# Antibody side chains at the interface with a bacterial reactive intermediate/imine deaminase

The target was a bacterial reactive intermediate/imine deaminase: MVRKQIRPETGPKSVGPYSMGLLIDNTVYVSGQLPIDATSNLVAEDIVKQTIQTIENMEHILEASGLSLSDVVKTTVYLTDFEDFDKMNQMYAIYFSYPYPARSCIEVSRLPKNAKISIECVAIAREDMEFEEEDDEACEGCCCD

The starting antibody Fv, numbered sequentially along each chain, was: VH: QVQLQESGPGLVKPSETLSLTCTVSGFSVLSADLHWVRQAPGKGLEWLGVIDRYGKTTYNTPFTSRLTISVDTSKNQFSLKLSSVTAADTAVYYCARERSSNLAHWGQGTLVTVSS VL: EIVLTQSPDFQSVTPKEKVTITCRASQSVGHKLHWYQQKPDQSPKLLIKHAMILQSGIPSRFSGSGSGTDFTLTINSLEAEDAATYYCQQNEQLPWTFGQGTKLEIK

A model of the two together, with the target as the first chain:
Amino acid sequence: MVRKQIRPETGPKSVGPYSMGLLIDNTVYVSGQLPIDATSNLVAEDIVKQTIQTIENMEHILEASGLSLSDVVKTTVYLTDFEDFDKMNQMYAIYFSYPYPARSCIEVSRLPKNAKISIECVAIAREDMEFEEEDDEACEGCCCD
Amino acid sequence: QVQLQESGPGLVKPSETLSLTCTVSGFSVLSADLHWVRQAPGKGLEWLGVIDRYGKTTYNTPFTSRLTISVDTSKNQFSLKLSSVTAADTAVYYCARERSSNLAHWGQGTLVTVSS
Amino acid sequence: EIVLTQSPDFQSVTPKEKVTITCRASQSVGHKLHWYQQKPDQSPKLLIKHAMILQSGIPSRFSGSGSGTDFTLTINSLEAEDAATYYCQQNEQLPWTFGQGTKLEIK
């Protein structure tokens, strides 16, 4: 069984007890992405710019494992205000295409960094992609990357 | 690092087949839609065709009878063959990787001259 | 097929000036319009994707706007390194098409 932490070279980095992305065999799980830059600062106040950055942060993680947004099969969209849904959906439609991922969209009280949006996803690699297997203990007690 | 590099003969005789290879690194040829674009000297960009990540090809209308795009997964390469070339096919040929429906990554290009 | 017509074909410009380049599509492409920069003897470089989204690593003096059939690329304070040929490209339908190009030169 392949189990590998996905560590992009650029973009936001994990600052807690979680993986930005986790590859299990042919399935990639991407943690809830926030609209933050590589220095962990919120990129803008408006939902349009936040949606763009959130999806591109997610794309960055997928690319670190050789996947793209077209491999995404499930998304969960968290909004702090459903009045933002139509604007979020317009930007979402730019990045995803037929066949669309299955999607849940949920209104929540708050998100980290006072973000207006967060998105997590699950992606499936093609059957004939090859992945390097990584030992779970490879980075024990060190700062990898 | 995503990289693409075109290779092949720089000179092709009229009526023969132009054959180019694009070697990619930093991603699998099976994970992306892959394009060929050309540019005649002093002219604009002309889209030639695409092979999608499922192996389906689509060619620009003038080239449907002459153009073949294919993938070699064992070498992580994709290729272009253009048959029955004329001087009008002299151009710089680029391979490119599609990302979110745009061409974010391009090879350096290779000039192919069609001449006797 | 969708024809993209750029204007102007050529423009000689002074550094620090605002430059505007237009692209008109023969039918609606929604937001599926992208802008590329090409310097002599180099590959095209993506500047603006989806009409308005700045590609990572591109200076903020570049911006794009428009939807449907009428699109604009703007350089708000031209720098000498911006001398290049600029192309719009649509992906609303196959075949993908490019505009004829706009060449910017520095006075």
């Amino acid at each position: 069984m392949v189990r590998k932490q996905i560590r992009p070279e650029t973009g936001p980095k994990s600052v807690g007890p979680y993986s930005m992305g986790l590859l299990i065999d042919n399935t990639v799980y991407v943690s809830g992405q926030l609209p933050i830059d590589a220095t962990s600062n919120l990129v803008a106040e408006d939902i349009v710019k936040q949606t763009i950055q959130t999806i591109e942060n997610m794309e960055h993680i997928l690319e670190a494992s050789g996947l793209s947004l077209s491999d995404v099969v499930k998304t969960t969209v968290y909004l702090t205000d459903f009045e933002d849904f139509d604007k979020m959906n317009q930007m979402y439609a730019i990045y995803f295409s037929y066949p669309y991922p299955a999607r849940s969209c949920i209104e929540v009280s708050r998100l980290p960094k006072n973000a207006k949006i967060s998105i997590e996803c699950v992606a499936i690699a093609r059957e004939d992609m090859e992945f390097e297997e990584e030992d779970d203990e490879a980075c024990e007690g060190c700062c990898c990357d | 690092q995503v990289q693409l590099q075109e290779s092949g003969p720089g000179l092709v005789k009229p009526s023969e087949t132009l054959s180019l290879t694009c070697t990619v690194s930093g991603f699998s040829v099976l994970s992306a839609d892959l394009h060929w674009v050309r540019q005649a000297p002093g002219k604009g960009l002309e889209w030639l065709g695409v092979i999608d990540r499922y192996g389906k090809t689509t060619y620009n209308t003038p080239f449907t009878s002459r153009l073949t795009i294919s993938v070699d997964t064992s070498k992580n390469q994709f290729s272009l063959k253009l048959s029955s070339v004329t001087a009008a096919d002299t151009a710089v040929y680029y391979c490119a990787r599609e990302r979110s429906s745009n061409l974010a990554h391009w090879g350096q290009g290779t000039l192919v001259t069609v001449s006797s | 097929e969708i024809v993209l017509t750029q204007s102007p074909d050529f423009q000689s410009v002074t550094p620090k000036e605002k430059v505007t380049i237009t692209c008109r599509a023969s039918q609606s492409v929604g937001h599926k319009l992208h802008w590329y920069q090409q310097k002599p003897d180099q590959s095209p470089k993506l500047l603006i994707k989806h009409a308005m989204i700045l590609q990572s690593g591109i200076p903020s003096r570049f911006s794009g706007s428009g939807s449907g059939t009428d699109f604009t690329l703007t350089i708000n304070s031209l720098e000498a390194e911006d001398a290049a040929t600029y192309y719009c490209q649509q992906n609303e339908q196959l075949p993908w098409t490019f505009g004829q190009g706009t060449k910017l030169e520095i006075k």

All structures and effects on binding were computed rather than measured, and may be mistaken.

## The light-chain contacts

Replacing light-chain Lys49 with His left predicted affinity essentially unchanged. The framework lysine had formed a salt bridge with target Glu56, whereas histidine only grazed Glu56 and Tyr95. Either the bridge contributed little, or a new backbone hydrogen bond from heavy-chain Ser31 to target Ser68 compensated. The starting design remained the baseline.

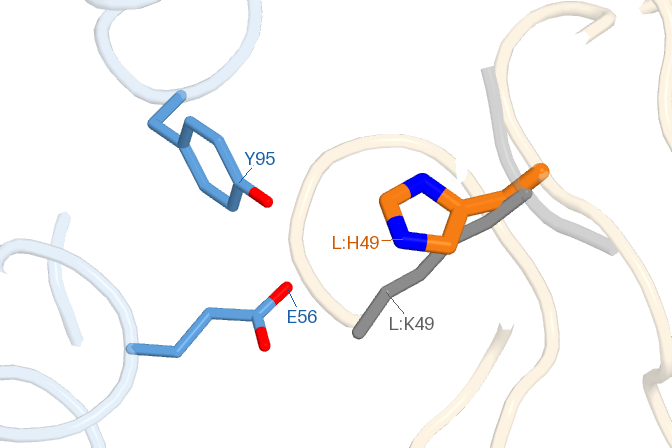
Light-chain Lys49 to His beside target Glu56 and Tyr95, with the old side chain gray, the new one orange and target residues blue. Each close-up shows one of several predicted models, with close polar atoms joined by dashes; only those that persist from model to model count as bonds in the text.

Light-chain Ile53 to Tyr, in CDR-L2, was predicted to diminish binding sharply. Isoleucine had rested against target Ile52 and Tyr95, and the mutant could not be placed reliably. This hydrophobic patch may lack room for an aromatic ring.

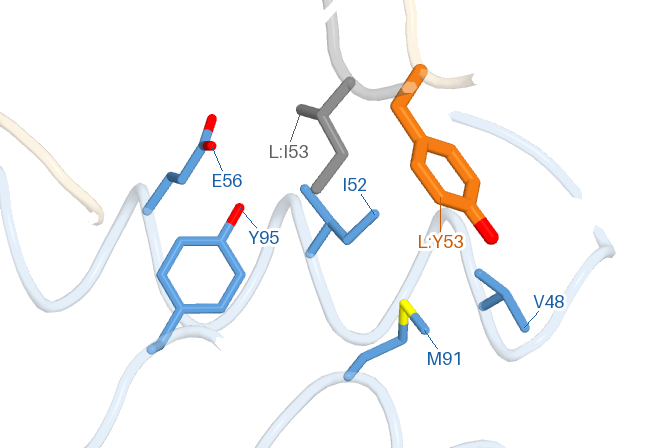
Light-chain Ile53 to Tyr near target Ile52, Met91 and Tyr95.

## The heavy-chain loops and CDR-L2

Together, heavy-chain Ser31 to Phe and Tyr54 to Val made no appreciable difference to predicted binding and were not retained. In CDR-H1, phenylalanine exchanged a hydrogen bond to the target Gly66 backbone for packing along Ala64, Ser65 and Gly66. In CDR-H2, valine met target Asp128 and Met129, where tyrosine had brushed Arg126. The pose shifted and heavy-chain Arg53 lost hydrogen bonds to target Ser68 and Ser70, so gains and losses may have cancelled.

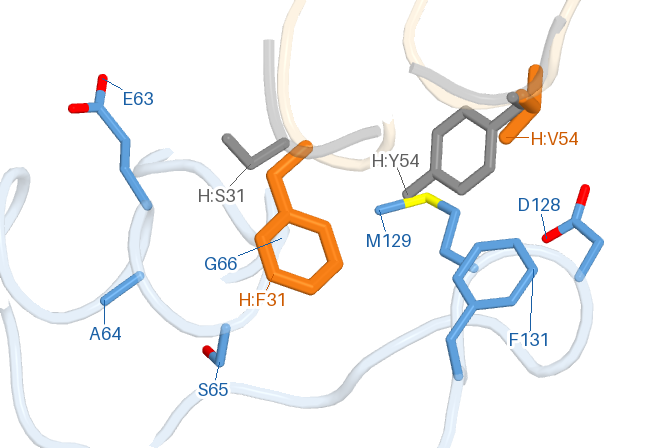
Heavy-chain Ser31 to Phe and Tyr54 to Val near target Gly66, Asp128 and Met129, with the old binder superimposed on the new pose.

Predicted affinity held steady when heavy-chain Arg99, in CDR-H3, became Lys, and the baseline stood. In a shifted pose, lysine still lay against target Glu59 and Glu63 but kept only the Glu63 salt bridge, suggesting that bridging both was unnecessary.

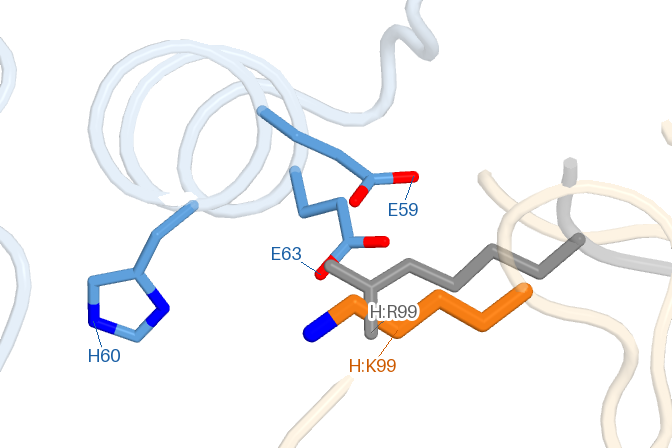
Heavy-chain Arg99 to Lys beside target Glu59, His60 and Glu63.

Heavy-chain Ser31 to Tyr was predicted to boost binding and became the baseline. In place of serine's hydrogen bond, tyrosine packed against target Ser65, Gly66, Phe131 and Glu132 and hydrogen-bonded to the Glu132 backbone. As the pose shifted, heavy-chain Ser28 also bonded to target Glu132. A long ring with a polar tip plausibly suited a site spanning two target segments.

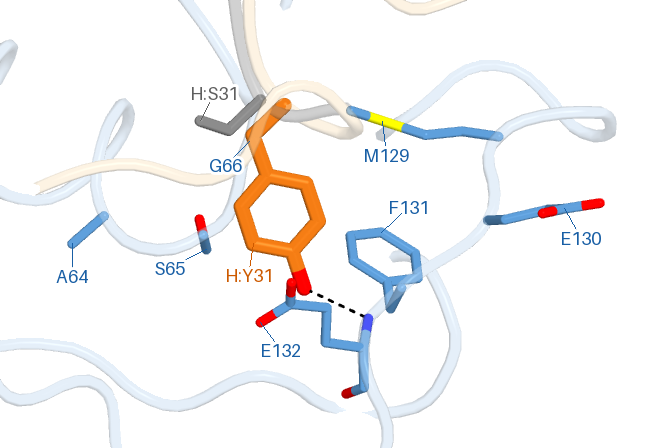
Heavy-chain Ser31 to Tyr near target Gly66, Phe131 and Glu132, with the old binder superimposed on the new pose.

Combining heavy-chain Ser28 to Asn with light-chain Ile53 to Met greatly decreased predicted affinity. The original residues had supplied a hydrogen bond to target Glu132 and packing against target Ile52 and Tyr95, respectively. No dependable pose emerged, and neither replacement could be blamed alone.

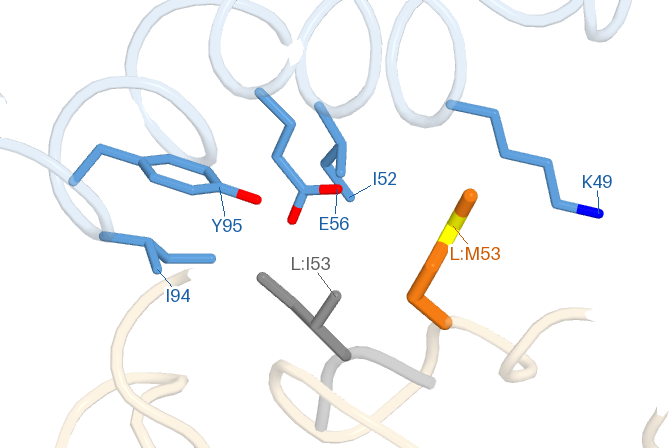
Light-chain Ile53 to Met near target Ile52, Ile94 and Tyr95.

With heavy-chain Leu30 changed to Ser, predicted affinity increased, and the replacement was carried forward. Leucine had leaned on target Glu130; serine instead hydrogen-bonded to Glu132, while neighbouring heavy-chain Tyr31 extended its packing to target Ala64 and Met129. A small polar residue may have suited this acidic loop and let the tyrosine settle.

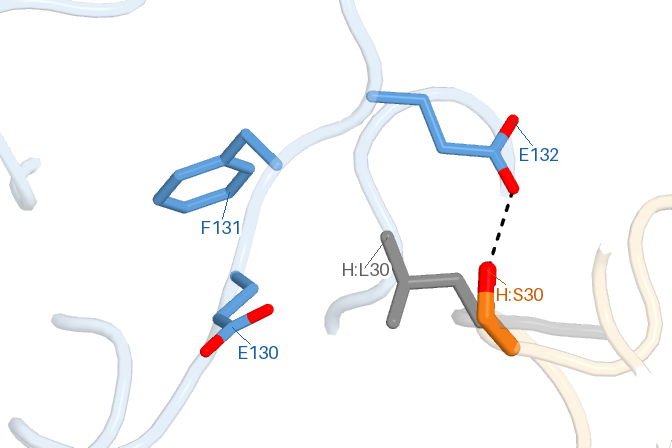
Heavy-chain Leu30 to Ser beside target Glu130, Phe131 and Glu132.

The mutant pairing heavy-chain Ser28 to Met with light-chain Met52 to Ile was predicted to boost binding and became the baseline. Met28 packed against target Glu132, to which heavy-chain positions 28 and 30 no longer hydrogen-bonded. The new isoleucine preserved contact with target Ile94, and light-chain His50 gained contact with target Tyr95. Added packing may have outweighed the lost bonds, although the replacements' contributions could not be separated.

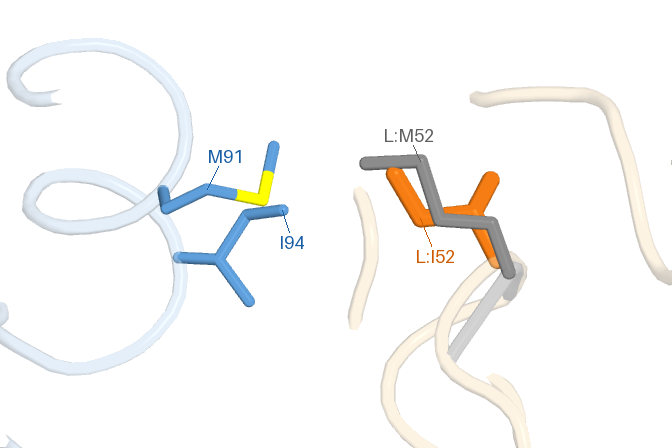
Light-chain Met52 to Ile beside target Met91 and Ile94.

Heavy-chain Ser100 to Lys caused a steep decrease in predicted affinity. Serine had hydrogen-bonded to target Glu59 through both backbone and side chain, and the mutant yielded no trustworthy pose. Despite its complementary charge, lysine was perhaps too long for this CDR-H3 position.

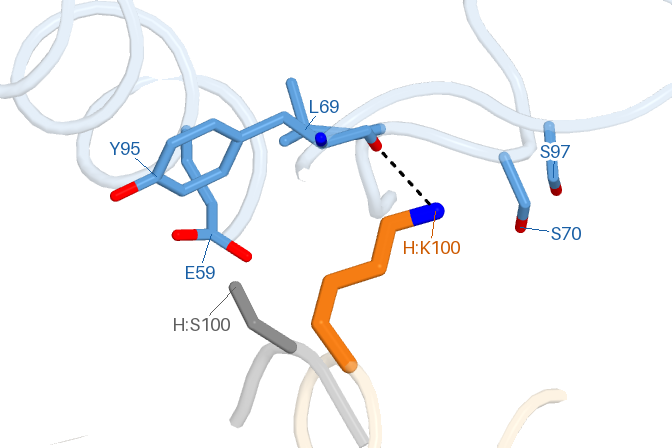
Heavy-chain Ser100 to Lys near target Glu59, Leu69 and Tyr95.

Changing heavy-chain Tyr31 to Thr was predicted to diminish binding. Tyrosine had covered target Ala64, Ser65, Gly66 and Met129, whereas threonine reached only Gly66, presumably because it was too short.

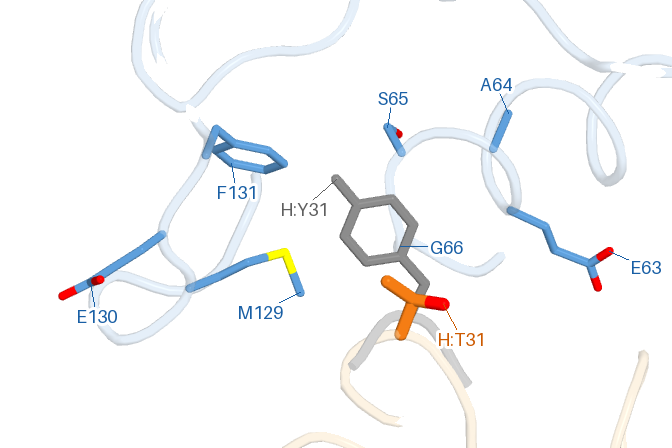
Heavy-chain Tyr31 to Thr near target Ala64, Gly66 and Met129.

Heavy-chain Tyr31 to Gln also decreased predicted affinity. Glutamine hydrogen-bonded to the target Glu130 backbone but retained packing only with Gly66. A polar contact apparently could not make up for the ring's broad surface.

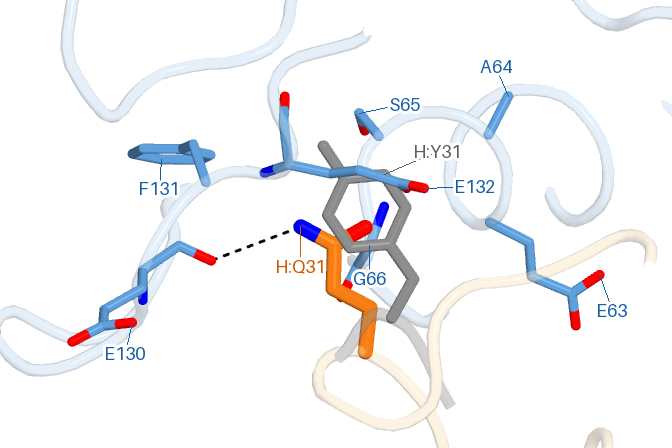
Heavy-chain Tyr31 to Gln near target Gly66 and Glu130.

## CDR-H3 and the surrounding contacts

Three simultaneous replacements, heavy-chain Arg99 to Tyr, heavy-chain Ser100 to Thr and light-chain Ile52 to Leu, increased predicted affinity and entered the baseline. Tyr99 gave up salt bridges with target Glu59 and Glu63, instead lying against Glu9, His60 and Glu63 and hydrogen-bonding to His60. Thr100 traded hydrogen bonds to target Glu59 for packing, and its backbone bonded to Glu63. Leucine only skimmed target Ile94, where isoleucine had packed.

Heavy-chain Arg53 and Arg97 meanwhile formed salt bridges with target Glu63 and Glu9, respectively. The interface thus seemed to gain aromatic packing while other arginines took over charge pairing, but no single replacement could be credited.

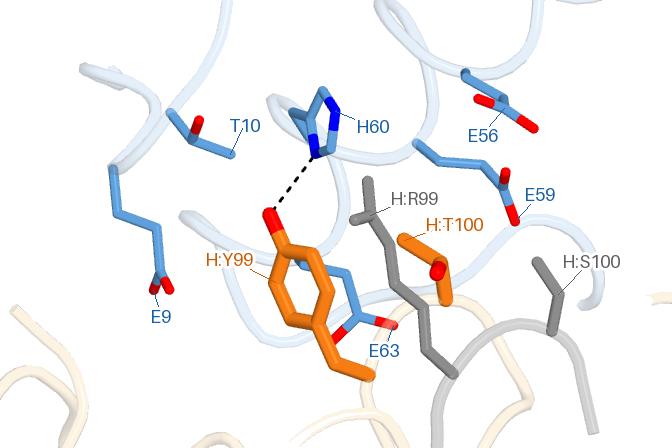
Heavy-chain Arg99 to Tyr and Ser100 to Thr near target Glu9, Glu59, His60 and Glu63.

Light-chain His31 to Tyr with light-chain Ile53 to Met was predicted to diminish binding severely. Position 31, in CDR-L1, still touched target Ile94, while methionine kept target Ile52 but exchanged Tyr95 for Ile94. Heavy-chain Arg97 also lost its salt bridge. Both mutants containing this methionine had fared badly, which cast suspicion on it without isolating its effect.

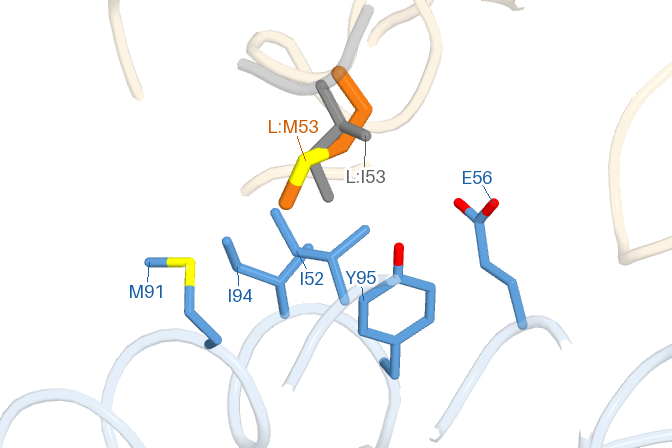
Light-chain Ile53 to Met beside target Ile52, Ile94 and Tyr95.

When heavy-chain Tyr31 and Tyr99 both became Arg and light-chain Asn91 became Gly, predicted affinity decreased greatly. Arg31 bonded to the target backbone at Ser65 and Glu130 but packed against only Gly66 and Met129. Arg99 formed a salt bridge with target Glu63 but lost Glu9 and His60. Position 91, in CDR-L3, made no persistent contact in either form. The pose shifted and heavy-chain Arg53 lost its salt bridge, so added positive charge appeared insufficient even on this acidic surface.

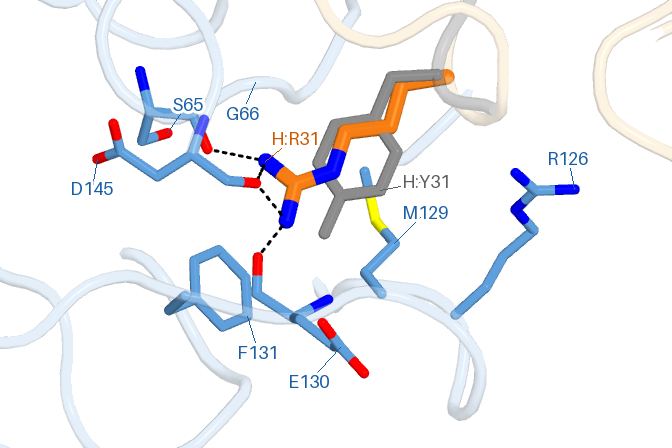
Heavy-chain Tyr31 to Arg near target Ser65, Met129 and Glu130, with the old binder superimposed on the new pose.

Heavy-chain Arg97 to Lys, heavy-chain Ser101 to Lys and light-chain Lys49 to His together brought a large decrease in predicted affinity. Lys97 paired with target Glu63 instead of Glu9, and Lys101 found no lasting partner where serine had brushed Glu63. His49 hydrogen-bonded to target Glu56 in place of the salt bridge, and heavy-chain Tyr99 lost packing against target His60. Since His49 alone had been neutral in the starting design, the CDR-H3 lysines were the likelier cause.

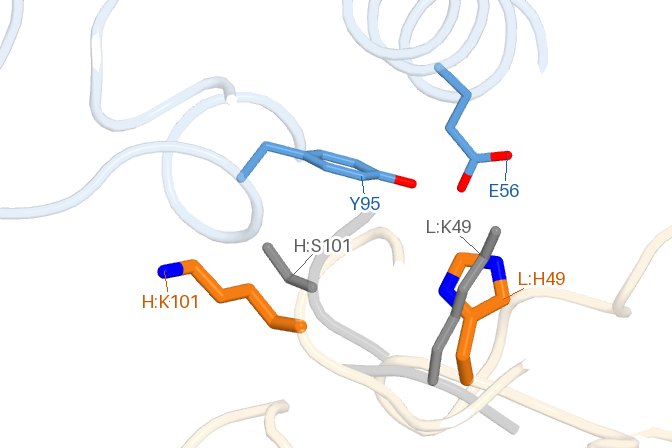
Light-chain Lys49 to His and heavy-chain Ser101 to Lys, with target Glu56 and Tyr95.

Pairing heavy-chain Tyr99 to Phe with light-chain Leu52 to Ala was predicted to diminish binding drastically. Lacking the hydroxyl, phenylalanine stayed against target His60 and Glu63 but lost the His60 hydrogen bond and the Glu9 contact. Heavy-chain Thr100 lost its backbone bond, and alanine gave up leucine's faint contact with target Ile94. The hydroxyl probably mattered, though it was never removed alone.

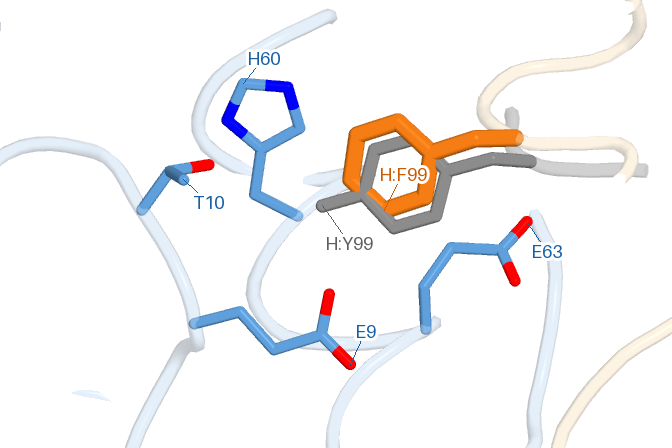
Heavy-chain Tyr99 to Phe near target Glu9, His60 and Glu63.

Replacing heavy-chain Tyr31 with His decreased predicted affinity. Histidine bonded to the target backbone at Glu130 rather than Glu132 and packed only against Gly66. Its smaller ring seemingly could not span the site.

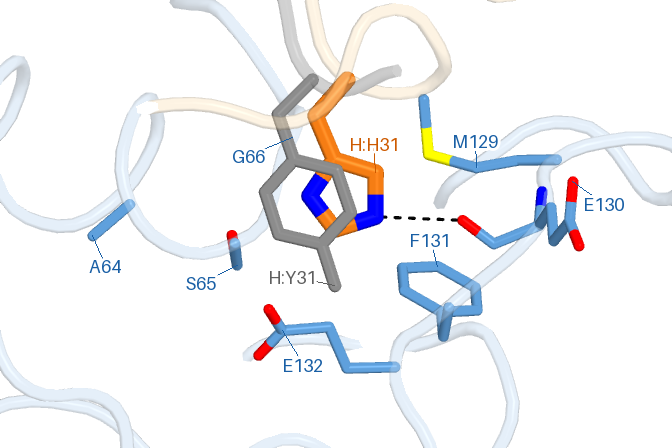
Heavy-chain Tyr31 to His near target Gly66, Glu130 and Glu132.

## The whole interface

The best design carried heavy-chain Met28, Ser30, Tyr31, Tyr99 and Thr100 with light-chain Leu52. Its interface was modelled with confidence, and its predicted binding was far better than that of the starting design.

Its sequence was: VH: QVQLQESGPGLVKPSETLSLTCTVSGFMVSYADLHWVRQAPGKGLEWLGVIDRYGKTTYNTPFTSRLTISVDTSKNQFSLKLSSVTAADTAVYYCAREYTSNLAHWGQGTLVTVSS VL: EIVLTQSPDFQSVTPKEKVTITCRASQSVGHKLHWYQQKPDQSPKLLIKHALILQSGIPSRFSGSGSGTDFTLTINSLEAEDAATYYCQQNEQLPWTFGQGTKLEIK

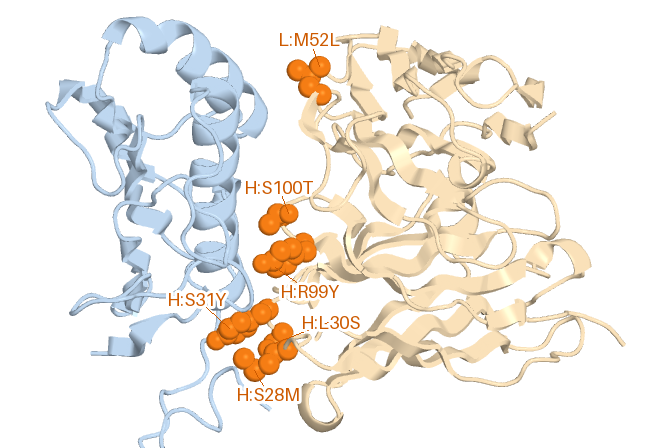
The final complex, with the target pale blue, the binder pale orange and side chains differing from the start as orange spheres.

The predictions favored two heavy-chain tyrosines that combined broad packing with a hydrogen bond. Tyr31 linked the target segment around Gly66 to Met129 and Glu132, and outperformed Ser, Thr, Gln and His in single replacements. Tyr99 engaged target Glu9, His60 and Glu63, although its support came only from combined replacements. Around them, the preferred heavy chain had a small polar residue at 30, a compact one at 100, and arginines at 53 and 97 paired with target glutamates. On the light chain, the predictions favored branched, aliphatic Ile53 against target Ile52 and Tyr95, with His31 and His50 adjoining target Ile94.

They argued against tyrosine, and probably methionine, at light-chain 53, against lysine at heavy-chain 100, and against giving up the two heavy-chain tyrosines for positive charge merely because the target was acidic.